# A nanobody against a Paracoccus lysozyme inhibitor domain

The target was a *Paracoccus* protein containing a C-type lysozyme inhibitor domain. The binding site spanned several strands and their adjoining loops, a surface of nonpolar side chains, charged groups and exposed backbone.

Target sequence: MTRHAAPILPLLLALAAPALAQPMLSLPLAPDATMTSVTHDCDDGRQVAATYVTSGDDALALVTLEDGPRIFVNVIAASGARYVSGALEWWTKGDQVTFIDAMSDADPVTCTARP

Starting nanobody sequence: DVQLVESGGGLVQPGGSLRLSCAASGDIRGILIMGWYRQAPGKQRELVATINSKGITDYADSVKGRFTISRDNAKNTVYLQMNSLRPEDTAVYYCNAYVLTSSGLYLFYWGQGTLVTVSS

A model of the two together, with the target as the first chain:
């Protein structure tokens, strides 16, 4: 009496990890709101994209840094538009931006907006 | 918490000079921006001058060439040297600072103000 052993093929169940939902923020903007995206060429060799949002009396700059996007909030200035995000300043005057990291010993970086 | 205390206000003749001081104390990990604002009776508060941690200054056009902002980081103190004073410089002058506290938050603080009167 010969027993036939059927080959058992192991089924590999690929367990798909659940995709983590990235938190999103929806902001109600005023009817006169604007959103303008600009690429900047910086003296340290970086290219930095910034999106400038205005809505009534509010203004933001969404600046893409090497470690990801940062939200900058407009603050009062005597000249140009000054934005802050923690220890960082993004200060626009015409086509030029001065980028400052107050927690770093590095000198301020000058960036120029592309037309 | 953080407190800002202004000093150096007073009565001065037109063409005279005053030096304002503002000392910050309390829960300070760093001060990124310090500045001076002023408010004349019946008017909105206006920016006079700011100075950041890198020494970059910003002046209102009405005070350029007459006023000088400076800071002493070791003392957490900002100064406003006011020269060639005019009657229109009469106001309460307020110190303002953007401060990192031990909470890890960056917060704006105001002083209580110091009165400057320029009158003949």
């Amino acid at each position: 009496m010969t027993r036939h052993a059927a080959p058992i093929l192991p089924l590999l169940l690929a367990l798909a990890a659940p995709a983590l939902a990235q938190p999103m923020l929806s902001l109600p903007l005023a009817p006169d709101a604007t959103m303008t995206s600009v690429t900047h060429d910086c003296d340290d060799g970086r290219q930095v994209a910034a999106t400038y949002v205005t809505s009534g009396d509010d203004a933001l700059a969404l600046v893409t840094l090497e470690d990801g996007p940062r939200i900058f909030v407009n603050v009062i200035a005597a000249s140009g538009a000054r934005y802050v995000s923690g220890a960082l300043e993004w200060w626009t005057k015409g086509d030029q931006v001065t980028f400052i990291d107050a927690m770093s010993d590095a000198d301020p970086v000058t960036c120029t907006a592309r037309p | 918490d953080v407190q800002l205390v202004e000093s150096g206000g007073g009565l001065v003749q037109p063409g005279g000079s005053l030096r304002l001081s503002c000392a910050a104390s309390g829960d300070i990990r760093g001060i990124l921006i310090m500045g001076w604002y002023r408010q004349a009776p019946g008017k909105q508060r206006e920016l006079v001058a700011t100075i950041n941690s890198k020494g970059i200054t910003d002046y209102a056009d009405s005070v350029k060439g007459r006023f000088t902002i400076s800071r002493d980081n070791a003392k957490n103190t900002v100064y406003l040297q006011m020269n060639s004073l005019r009657p229109e410089d009469t106001a309460v002058y307020y110190c303002n600072a953007y401060v990192l506290t031990s909470s890890g938050l960056y917060l704006f603080y105001w002083g209580q103000g110091t009165l400057v009167t320029v009158s003949s």

All structures and binding effects described here were computed, and none was measured in an experiment. Each design was made by changing the best one so far, called the template. Numbering is sequential along each chain, without an antibody scheme, and residues belong to the nanobody unless assigned to the target.

## The three binding loops

Changing L to I at position 32, in CDR1, was predicted to be tolerated. Both isomers lay against target A87 and A102, so this small nonpolar patch seemed to accept either shape. S53 gained contact with target A102, but the template was kept.

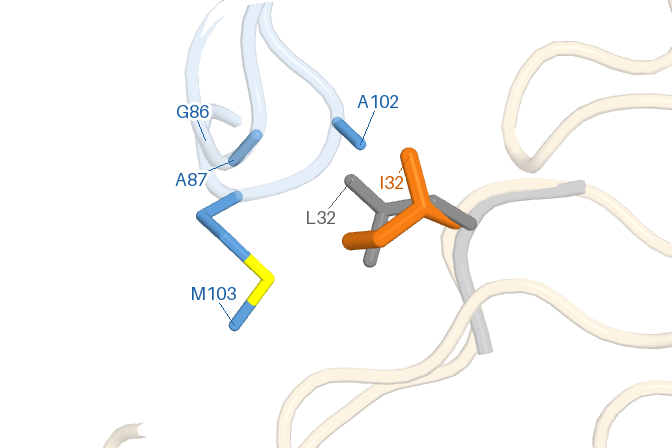
L to I at position 32, with the old side chain gray, the new one orange and target G86, A87, A102 and M103 blue. The close-ups each come from a single predicted structure, whose polar contacts are dashed; the text follows the consensus of the predictions, so the two can differ.

Pairing G to A at position 30 in CDR1 with Y to H at position 106 in CDR3 left predicted affinity about the same. A30 grazed target M103. Y106 had covered target G86 and A87 and hydrogen-bonded to the latter's backbone, whereas H106 touched and bonded to target G86. Neither change was retained.

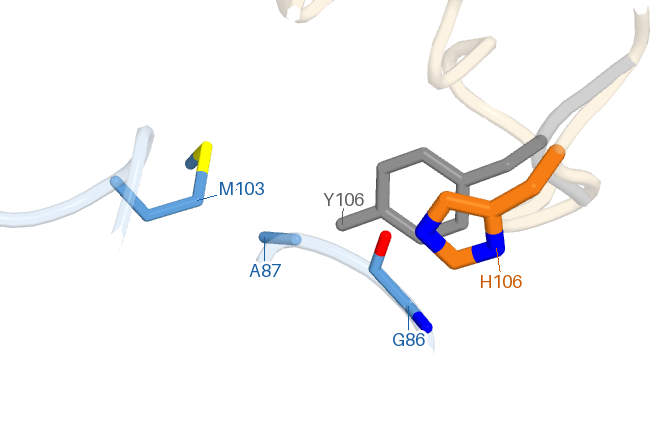
Y to H at position 106, near target G86, A87 and M103.

In CDR2, I to M at position 56 had a neutral predicted effect. Methionine preserved the contacts with target I100 and P108 and also reached target T98. A flexible hydrophobic chain apparently served as well as a branched one, and the template stood.

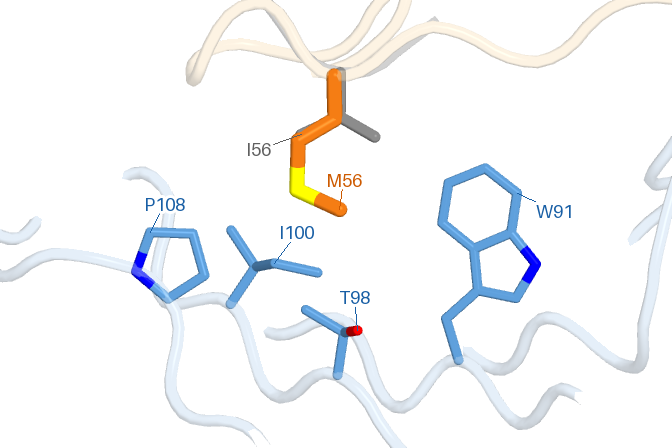
I to M at position 56, among target W91, T98, I100 and P108.

G to A at position 30, combined with F to D at position 108 in CDR3, was favored by the calculation. A30 only brushed target M103, while D108 gave up the ring's contact with target V75 and found no lasting partner. These contacts did not explain the gain. Both changes entered the template.

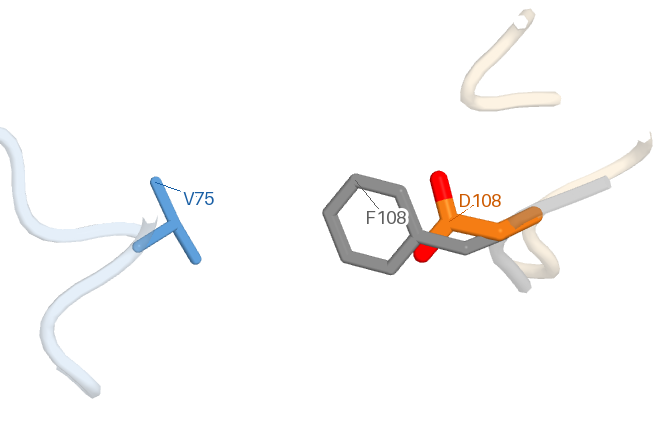
F to D at position 108, beside target V75.

## The target's strands and their flanking loops

With N to K at position 52 in CDR2 and Y to K at position 106, predicted affinity was far lower. N52 had hydrogen-bonded to target E89, and Y106 had rested on target G86 and A87. The variant could not be placed reliably and was dropped. Lysine might seem a natural partner for glutamate, but its length may not have suited the space, and either change could have been responsible.

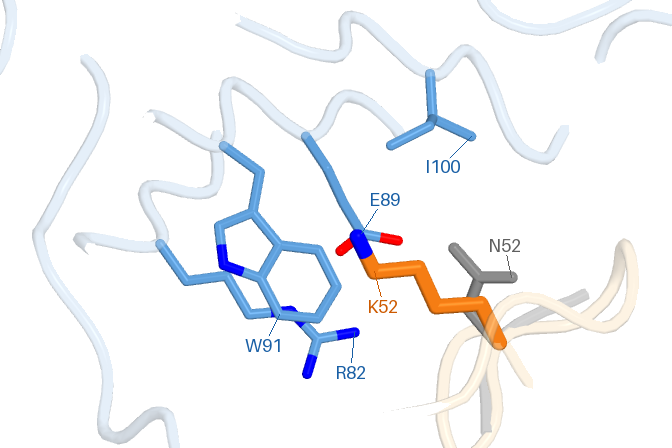
N to K at position 52, laid onto the template's pose beside target R82, E89, W91 and I100.

The change of Y to Q at position 98, in CDR3, was predicted to be damaging. Tyrosine had hydrogen-bonded to the backbone of target G86, whereas glutamine merely skimmed target R82. S53 gained contact with target A102, but L32 lost it, I33 left target E89, and T50 lost its bond to target R82. The ring may have helped to seat the wider interface, and it was kept.

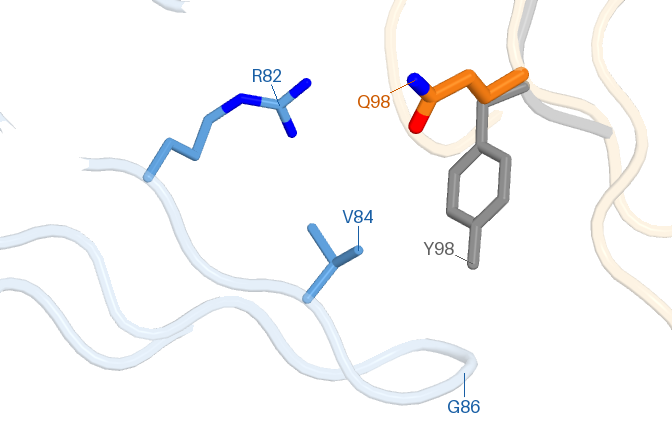
Y to Q at position 98, with target R82, V84 and G86.

For I to N at position 56, the predicted effect was strongly negative. Isoleucine had lain against target I100 and P108, and with asparagine no dependable binding geometry emerged. Since methionine had been tolerated, the position probably needed nonpolar bulk more than one exact shape. I56 stayed.

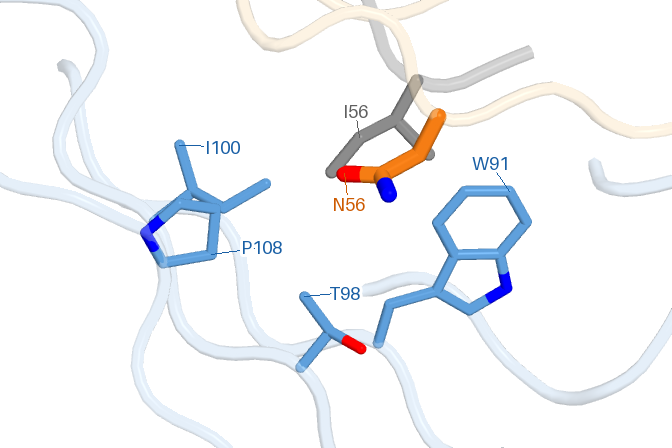
I to N at position 56, with target W91, T98, I100 and P108.

A design carrying I to M at position 33 in CDR1 and K to R at position 54 in CDR2 was heavily disfavored by the calculation. M33 held on to target R82 but lost target E89. R54 reproduced lysine's packing against target I100 and P108 and its bonds to the backbone of target S104 and A106, adding another to that of target D101. Meanwhile, I56 lost target I100. An extra hydrogen bond thus gave no assurance of improvement, and the pair was discarded.

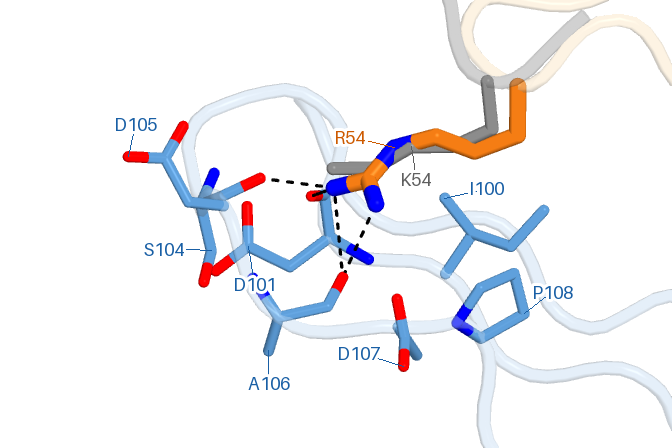
K to R at position 54, with target I100, D101, S104, A106 and P108.

Made alone, Y to H at position 106 was predicted to be advantageous. Where tyrosine had covered target G86 and A87, histidine lay along target V84, S85 and G86 and bonded to the glycine's backbone. The smaller polar ring may have fitted this turn more closely. Contacts also shifted elsewhere, with R29 reaching target M103, S53 reaching target A102 and I56 leaving target I100.

H106 joined the template. This design differed from the earlier, neutral pairing of A30 and H106 only by D108, which suggested that the aspartate contributed in this setting.

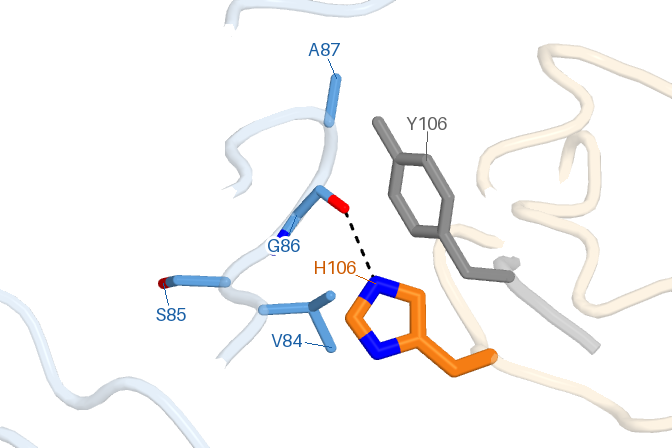
Y to H at position 106, along target V84, S85, G86 and A87.

Predicted affinity was much lower after D to V at position 58 in CDR2 and L to Q at position 100 in CDR3. D58 had bonded to the backbone of target A78 and S79 and to that serine's side chain, while touching target W91. L100 had rested on target G86 and A87. The variant had no convincing placement and was set aside. Valine's inability to make those bonds was a plausible cause, although the added polarity at position 100 could also have mattered.

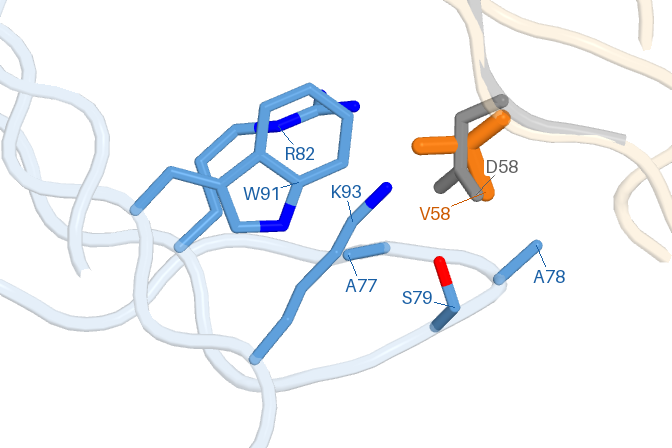
D to V at position 58, superimposed on the template's pose near target A78, S79, R82 and W91.

## The rim and the loop around target M103

The calculation was indifferent to R to K at position 29, in CDR1. Either side chain leaned on target M103, probably through the aliphatic stem they have in common. The template kept arginine.

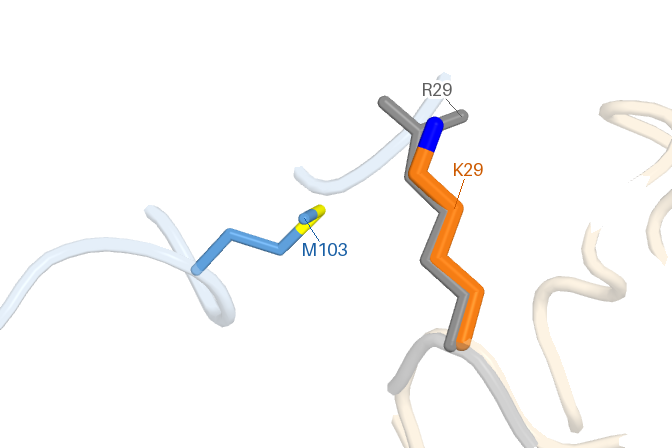
R to K at position 29, beside target M103.

Y to F at position 59, in CDR2, was predicted to be tolerated. Both rings made only glancing contact with target A78, so the hydroxyl appeared to add little. The change was not adopted.

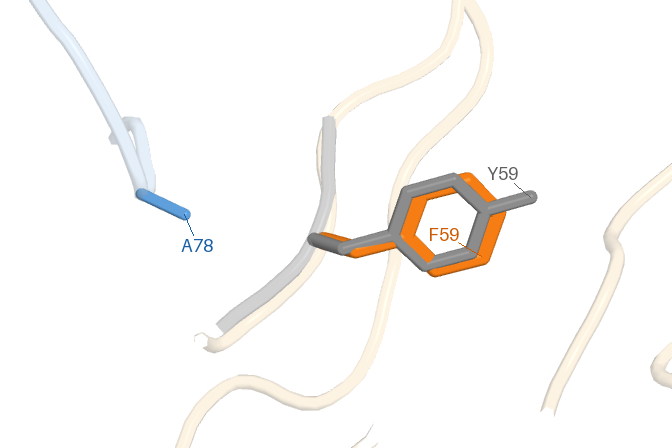
Y to F at position 59, beside target A78.

Two adjacent CDR2 changes, S to D at position 53 and K to R at position 54, had a large negative predicted effect. S53 had touched target A102, and K54 had bonded to the backbone of the same loop. No trustworthy complex was obtained, and the template stood. Both designs containing R54 had fared badly, which cast suspicion on arginine, but a carboxylate pressed against the loop could also have been costly.

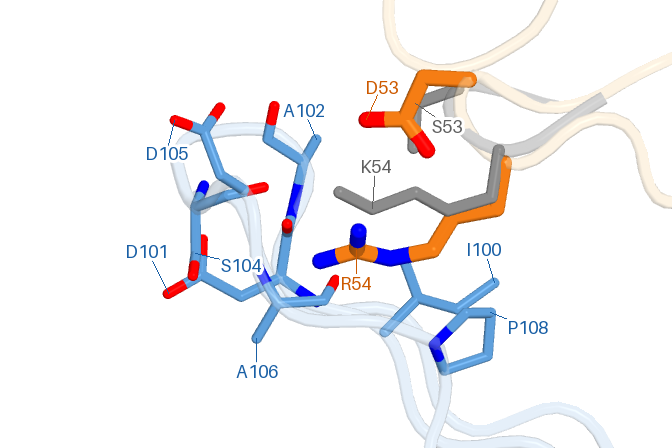
K to R at position 54 and S to D at position 53, laid onto the template's pose near target D101, A102, S104 and A106.

In CDR3, S to R at position 102 together with H to Y at position 106 made little difference to predicted affinity. Neither residue at position 102 had a steady partner. Y106 returned to target G86 and A87 without histidine's backbone bond, and other contacts were traded, with I56 regaining target I100 and R29 losing target M103. The contacts did not show why the reversal cost so little here. Neither change was kept.

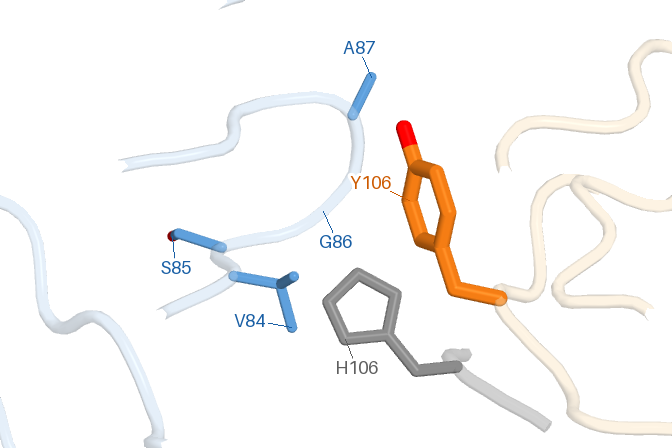
H to Y at position 106, along target V84, S85, G86 and A87.

The combination of A to G at position 30 and H to Y at position 106 was disfavored by the calculation. Glycine lost alanine's faint contacts with target A102 and M103, and tyrosine again lacked the bond to target G86. The alanine may have steadied CDR1, but the loss of histidine could by itself have explained the result. A30 and H106 remained.

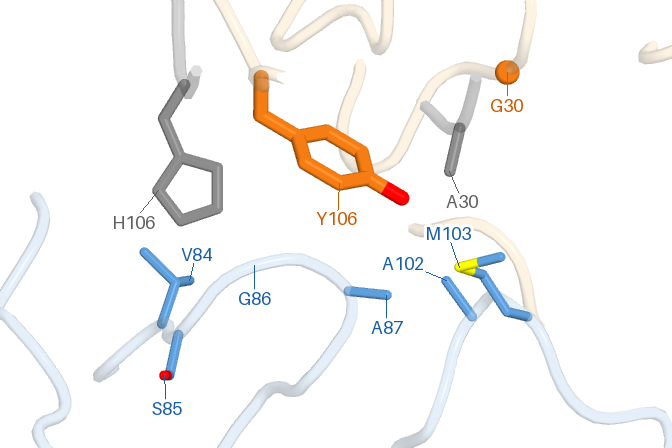
H to Y at position 106 and A to G at position 30, with target V84 to A87, A102 and M103.

Changing N to G at position 52 and K to V at position 54 was predicted to be severely damaging. Glycine had no amide to offer target E89, and valine had no amino group for the backbone of target S104 and A106. The variant's placement was uncertain, consistent with the removal of polar anchors, and it was not pursued.

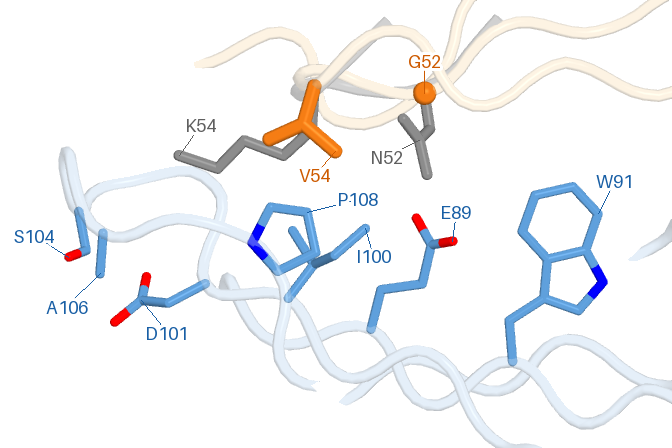
K to V at position 54 and N to G at position 52, overlaid on the template's pose with target E89, I100, S104, A106 and P108.

On its own, K to Q at position 54 gave far lower predicted affinity. Lysine had stretched across target I100 and P108 to the loop backbone, while the glutamine variant yielded no reliable arrangement. Glutamine can donate hydrogen bonds but is shorter and neutral, so lysine's reach, its charge or both seemed important. K54 was retained.

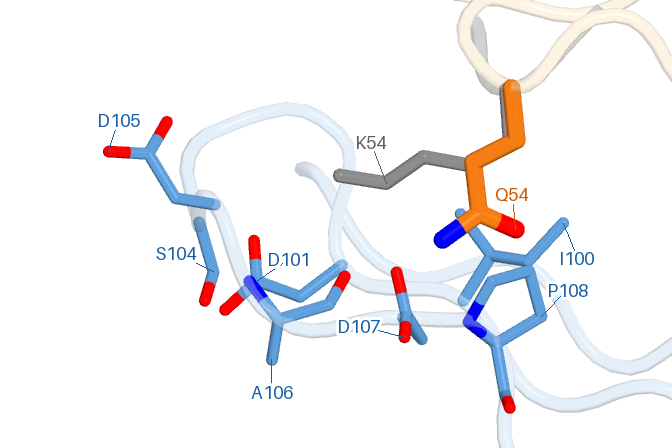
K to Q at position 54, laid onto the template's pose with target I100, S104, A106 and P108.

For R to K at position 29 with L to P at position 107 in CDR3, the predicted effect was positive. K29 touched target M103 more lightly than arginine had, and position 107 had no persistent contact before or after. Nearby, L105 took over target V84 from H106, L100 exchanged target G86 for target M103, and L32 regained target A102. Since K29 alone had been neutral, proline probably made the difference, perhaps by restricting the shape of CDR3. Both changes were adopted.

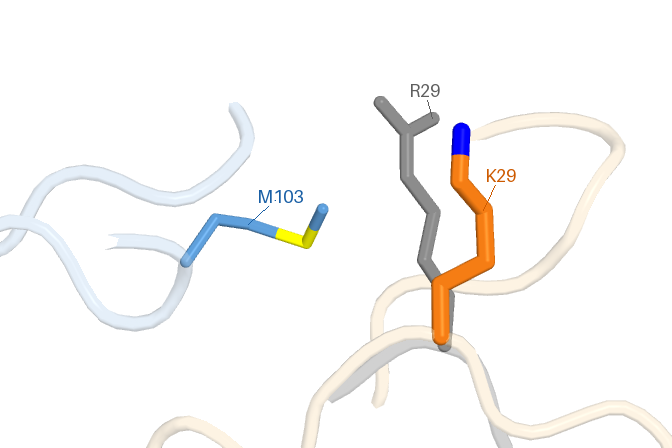
R to K at position 29, near target M103.

## The interface as a whole

This last design was the best overall: DVQLVESGGGLVQPGGSLRLSCAASGDIKAILIMGWYRQAPGKQRELVATINSKGITDYADSVKGRFTISRDNAKNTVYLQMNSLRPEDTAVYYCNAYVLTSSGLHPDYWGQGTLVTVSS

It differed from the start by K29, A30, H106, P107 and D108. Its predicted affinity was far higher, although the modelled interface was only moderately certain.

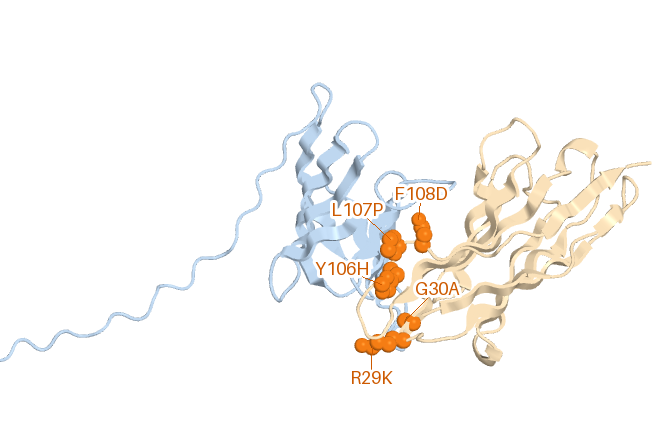
The whole final complex, with the target pale blue, the nanobody pale orange and the side chains that differ from the start as orange spheres.

The predictions favored a binder that kept its CDR2 anchors. These were a lysine at position 54 for the backbone of target S104 and A106, and a hydrophobic side chain at position 56, near target W91, I100 and P108. They probably also included N52 for target E89 and D58 for target A78 and S79, although neither was changed alone. T50 bonded to target R82, while L32, I33, Y37, L47, Y98, L100 and L105 supplied the surrounding packing.

The predicted gains came from around this core, with histidine at position 106 and, in combination with other changes, proline at 107 and aspartate at 108. Conservative changes at positions 29, 32 and 59 mattered little. The calculation argued against putting a neutral amide in place of K54, I56 or Y98 and, less conclusively, against arginine at position 54 or the removal of the short polar side chains at 52 and 58.